# Minibinder substitutions against an O-acetyl-ADP-ribose deacetylase

The binder covers two neighbouring helices and an adjoining loop on O-acetyl-ADP-ribose deacetylase from an Alphaproteobacteria bacterium. This surface is rich in small and nonpolar residues, interspersed with aspartates and arginines. All structures and binding effects here are computed, not measured, and may be mistaken.

Target sequence: MIELFRGDITTLGVDAIVNAANETLLGGGGVDGAIHRAAGPELLAECRRLGGCPTGEARITAGYRLPARHVIHTVGPIWRDAGTEDVLLAACYRNCFALAREYGLGSIAFPAISTGVYGFPPARAAGIAVAGAQTHGAGFARIVFACFDEATEALYREELASP

Starting binder, 86 residues: MLGRLIRLLREGAEELLDSDAASSNPERIRRAIRVLARAERRFADESDESEGIEEASELMRVVLKRYLDDAQIERLMAEAERRLRQ

The binder's third helix supplies most of the interface, while its second helix reaches the loop around target Asp81.

## Trial 1: Val62Thr

When Val62Thr is applied, predicted binding stays about the same. Threonine keeps valine's contacts with target Ala90 and Ala131, loses Gly132, and hydrogen-bonds to Thr135 and His136. The new bonds may simply offset lost nonpolar contact. Val62 stays.

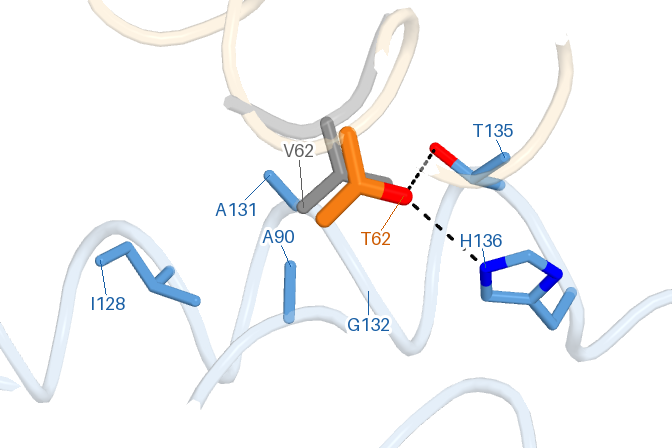
Val62Thr, with the old side chain gray, the new one orange and target residues blue, including Ala90, Ala131, Thr135 and His136. Dashes in these pictures mark polar contacts in a single prediction; the discussion ignores those that don't recur across predictions.

## Trial 2: Arg42Met/Glu51Trp/Glu58Leu

Arg42Met/Glu51Trp/Glu58Leu is predicted to be strongly affinity-reducing. Originally, binder Arg42 rests on target Thr84, Glu51 pairs with target Arg94, and Glu58 grazes target Thr135 and His136. The variant cannot be placed reliably, and no single substitution can be blamed. The set is dropped.

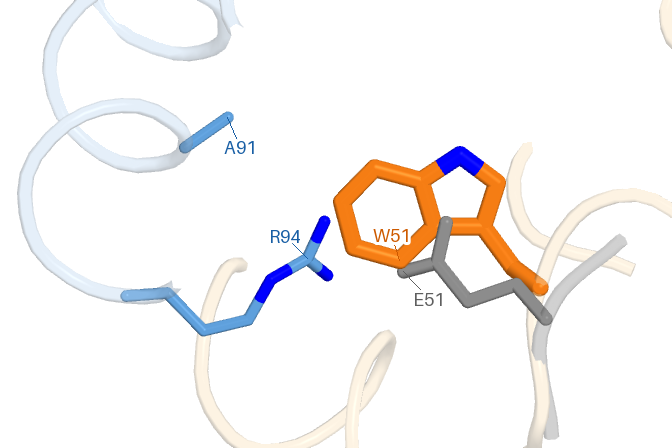
Glu51Trp, overlaid on the earlier design's pose, with target Ala91 and Arg94.

## Trial 3: Arg38Tyr

As for Arg38Tyr, the binder is expected to bind far worse. Arginine forms a salt bridge with target Asp81, hydrogen-bonds to its backbone and lies against Ala82 and Gly83. The variant has no dependable binding mode, plausibly because neutral tyrosine cannot replace that charge pair. Arg38 stays.

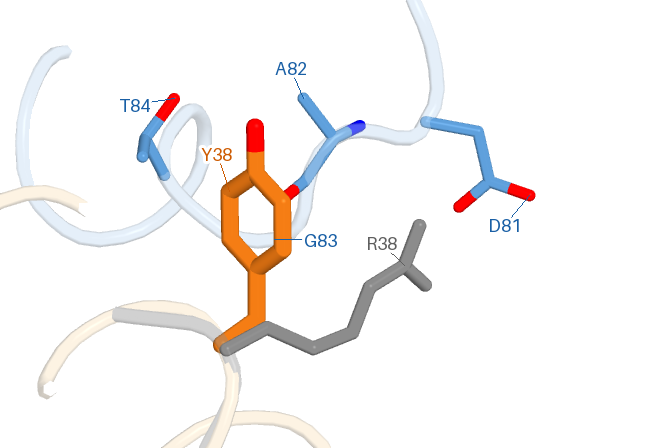
Arg38Tyr, overlaid on the earlier design's pose, with target Asp81 through Thr84.

## Trial 4: Val63Leu

For the Val63Leu variant, computed affinity declines sharply. Valine sits against target Asp86 and Val87. The new contacts are uncertain, but the longer leucine may hold the helices apart. Val63 stays.

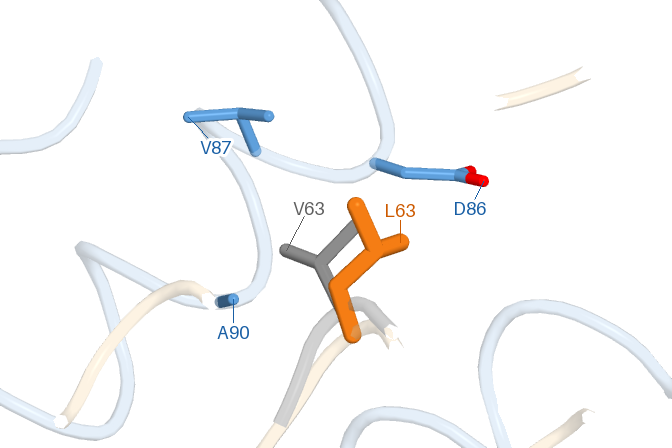
Val63Leu with target Asp86, Val87 and Ala90.

## Trial 5: Leu59Gln

Leu59Gln registers as a large predicted regression from the best design so far. Leucine covers target Ala90 and Ala91, whose methyl groups offer a polar amide no hydrogen-bond partner. That mismatch may be why no convincing complex emerges. The substitution is dropped.

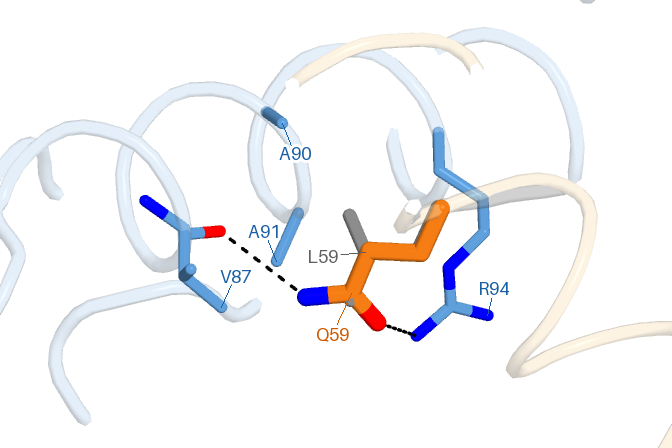
Leu59Gln with target Val87, Ala90, Ala91 and Arg94.

## Trial 6: Glu51Asp

With Glu51Asp applied, binding is expected to persist about unchanged. The shorter aspartate in this binder loop loses the salt bridge to target Arg94 and finds no lasting partner, suggesting that this bridge contributes little. The starting design remains the best so far.

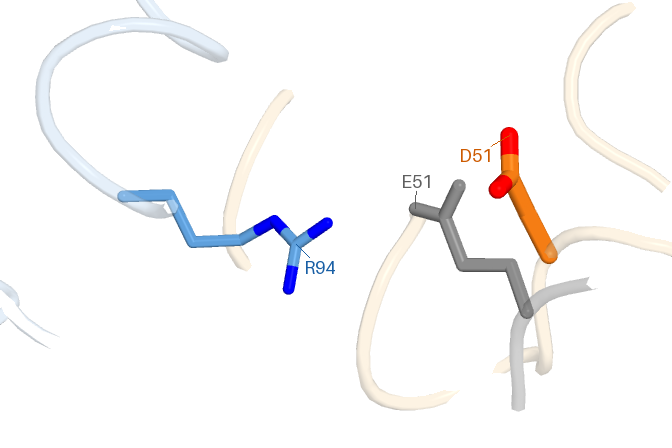
Glu51Asp with target Arg94.

## Trial 7: Arg38Trp/Phe43Asn/Arg66Met

The prediction classes Arg38Trp/Phe43Asn/Arg66Met as affinity-reducing. Methionine would ease repulsion between binder Arg66 and target Arg124, but the set also removes the charge facing target Asp81 and the ring covering target Thr84, Val87 and Leu88. Those losses may dominate, though the variant's placement is unresolved. None is kept.

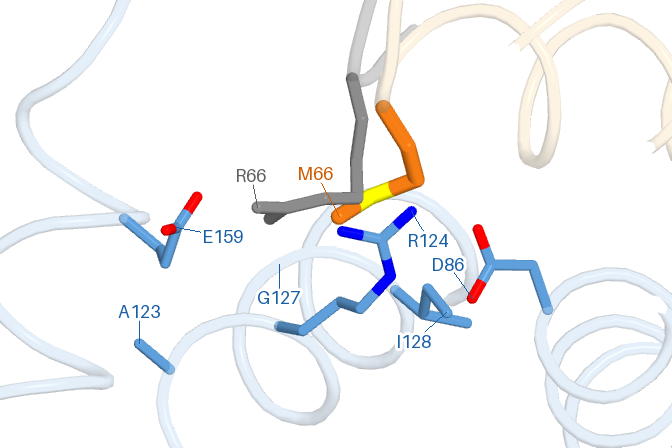
Arg66Met with target Ala123, Arg124, Gly127 and Ile128.

## Trial 8: Tyr67Ala

With Tyr67Ala, the modelled binder ends up binding worse. Tyrosine hydrogen-bonds to target Asp86 and Arg124. Alanine has neither the reach nor the hydroxyl, a likely reason that the variant docks unreliably. Tyr67 stays.

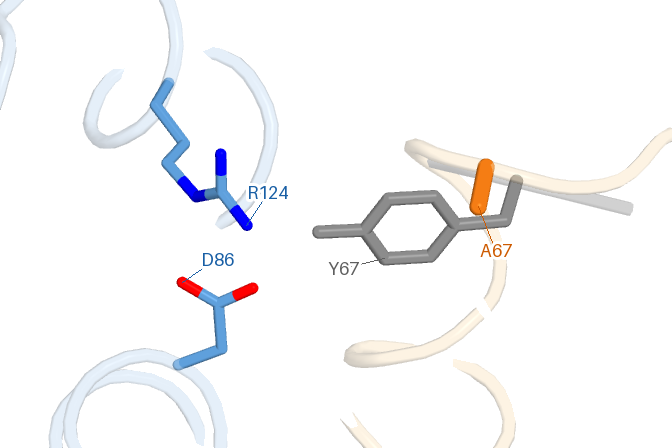
Tyr67Ala with target Asp86 and Arg124.

## Trial 9: Glu51Tyr

For the Glu51Tyr variant, predicted affinity improves. Tyrosine gives up the salt bridge to target Arg94 and only brushes target Ala91 and Asn95. Meanwhile, binder Glu55 settles against Arg94 and binder Glu58 takes over the bridge. Similar shifts accompany Val62Thr without benefit, so the contacts do not fully explain the gain. Glu51Tyr is carried forward.

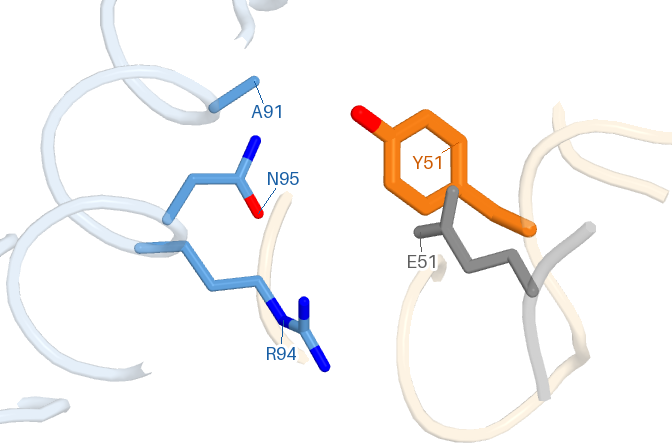
Glu51Tyr with target Ala91, Arg94 and Asn95.

## Trial 10: Lys65Arg

Lys65Arg marks a steep fall in computed binding from the best design so far. Lysine leans on target Ala131, whereas the arginine variant yields no trustworthy arrangement. Charge is conserved, and the contacts leave the loss unexplained. Lysine is retained.

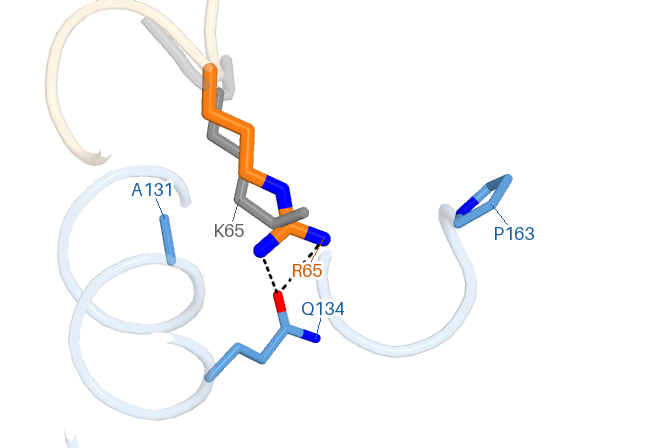
Lys65Arg with target Ala131, Gln134 and Pro163.

## Trial 11: Glu55Asp

When Glu55Asp is applied, binding is predicted to weaken. Aspartate keeps glutamate's contact with target Arg94 and adds a salt bridge, but binder Glu58 loses its own bridge to that arginine. The pairing may be worth more from position 58. Glu55 stays.

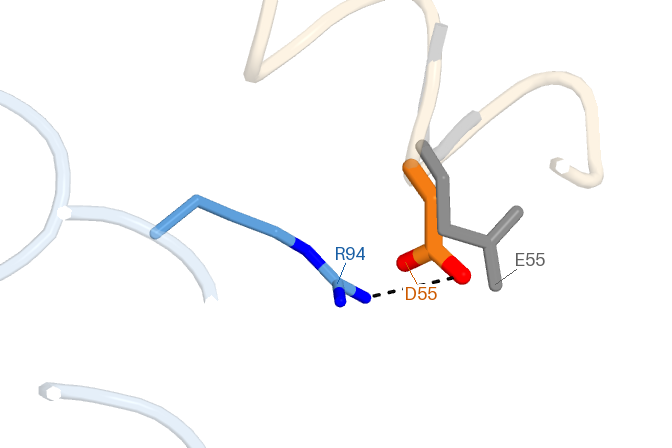
Glu55Asp with target Arg94.

## Trial 12: Leu59Ile/Lys65Arg/Ile73Val

Leu59Ile/Lys65Arg/Ile73Val is computed to be strongly affinity-enhancing. Binder Ile59 keeps leucine's contacts with target Ala90, Ala91 and Arg94 and adds Val87. Binder Arg65 reaches target Gln134 as well as Ala131. Position 73, in the binder's fourth helix, makes no persistent target contact before or after.

Elsewhere, binder Met60 regains target Val87 and binder Glu58 adds a backbone hydrogen bond to target His136, while contacts with target Asp86 and Ala123 are lost. Isoleucine's branching may reseat the helix so that arginine, unfavorable alone, now fits, but no substitution can be credited separately. All three are carried forward.

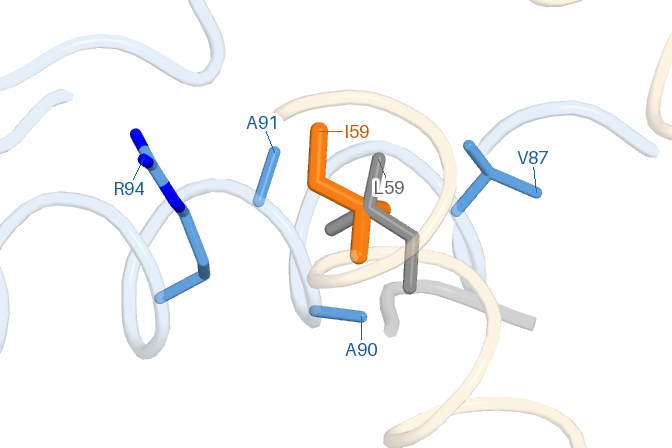
Leu59Ile with target Val87, Ala90, Ala91 and Arg94.

## Trial 13: Phe43Ile/Glu58His/Arg65Lys

As for Phe43Ile/Glu58His/Arg65Lys, predicted binding ends up far worse. The set replaces the ring on target Thr84 and Val87, the acid paired with target Arg94, and the arginine reaching target Gln134. Any of these could matter, and the new geometry is too uncertain to tell. The set is dropped.

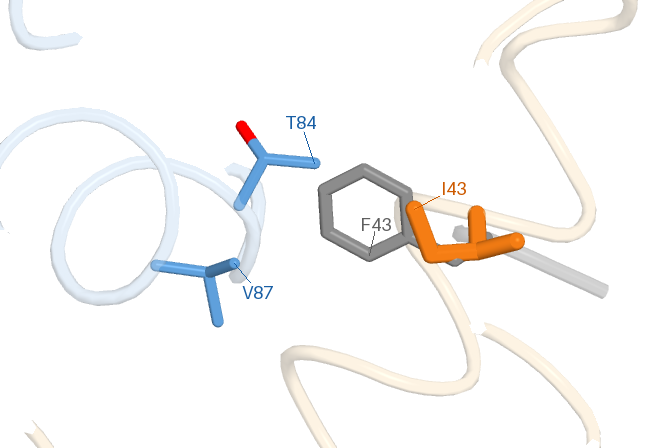
Phe43Ile, overlaid on the earlier design's pose, with target Thr84 and Val87.

## Trial 14: Phe43Val/Glu55Arg/Glu58Phe

For Phe43Val/Glu55Arg/Glu58Phe, modelled affinity declines steeply. Two binder acids beside target Arg94 disappear, one becoming a potentially repulsive arginine, and valine offers target Thr84 and Val87 less surface than phenylalanine. Without a credible complex, these remain possible causes only. None is kept.

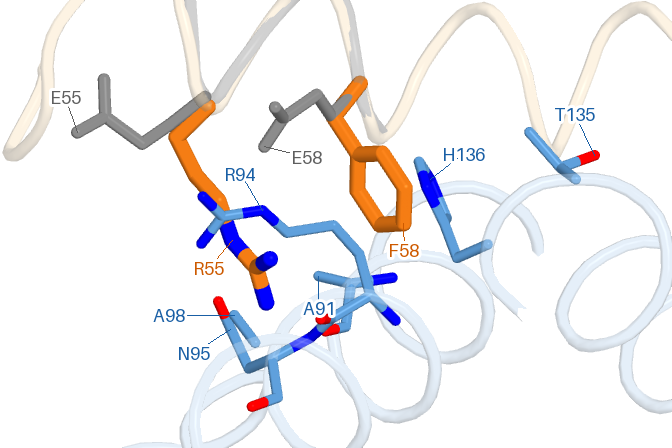
Glu55Arg/Glu58Phe, overlaid on the earlier design's pose, with target Arg94, Asn95, Thr135 and His136.

## Trial 15: Arg66Tyr

Arg66Tyr registers as a predicted improvement on the best design so far. Tyrosine keeps arginine's contacts with target Gly127 and Ile128 and also lies against target Arg124. Binder Tyr67 recovers its hydrogen bonds to target Asp86 and Arg124, and binder Val35 meets Asp86, although binder Ile59 leaves target Val87. A neutral ring probably suits the neighbourhood of Arg124 better than another positive charge. The substitution is kept.

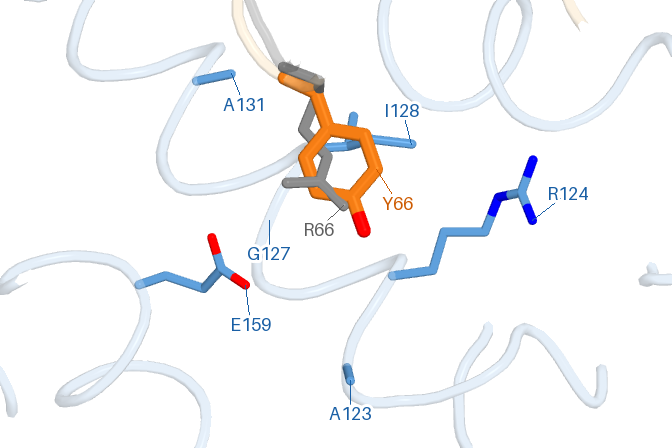
Arg66Tyr with target Arg124, Gly127 and Ile128.

## Final design: Glu51Tyr/Leu59Ile/Lys65Arg/Arg66Tyr/Ile73Val

The design from trial 15 is the best overall and is predicted to bind far better than the start.

Final sequence: MLGRLIRLLREGAEELLDSDAASSNPERIRRAIRVLARAERRFADESDESYGIEEASEIMRVVLRYYLDDAQVERLMAEAERRLRQ

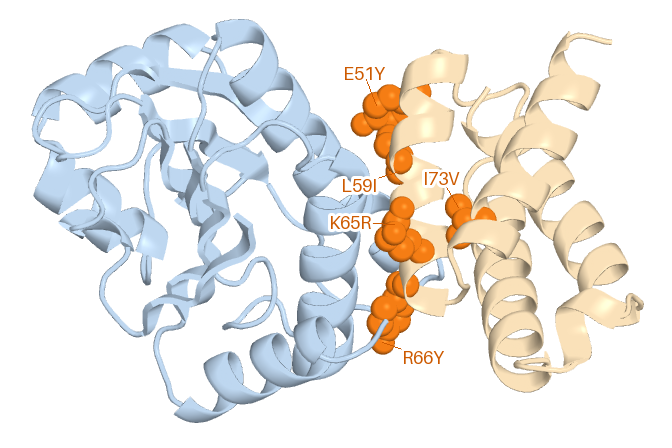
The final complex, with the target pale blue, the binder pale orange and side chains that differ from the start as orange spheres.

## What this target wants from a binder

The predictions favor compact nonpolar side chains at the centre: binder Ile59, Val62 and Val63 over target Val87, Ala90, Ala91 and Ala131. Threonine is tolerated at 62.

Around this core, they favor complementary charges, with binder Arg38 at target Asp81 and binder Glu55 and Glu58 at target Arg94. Binder Tyr66 and Tyr67 suit the region of target Arg124, and tyrosine outperforms an acid at binder position 51. Support for binder Phe43, Glu58, Ile59 and Arg65 rests on contacts and combined substitutions, so their individual value is less certain.

The predictions argue against a polar amide at binder position 59, extra length at 63, a shorter acid at 55, and loss of the charge at 38 or the hydrogen-bonding ring at 67. Even conservative changes need checking in context: Lys65Arg is strongly disfavored alone, yet belongs to a strongly favored combination.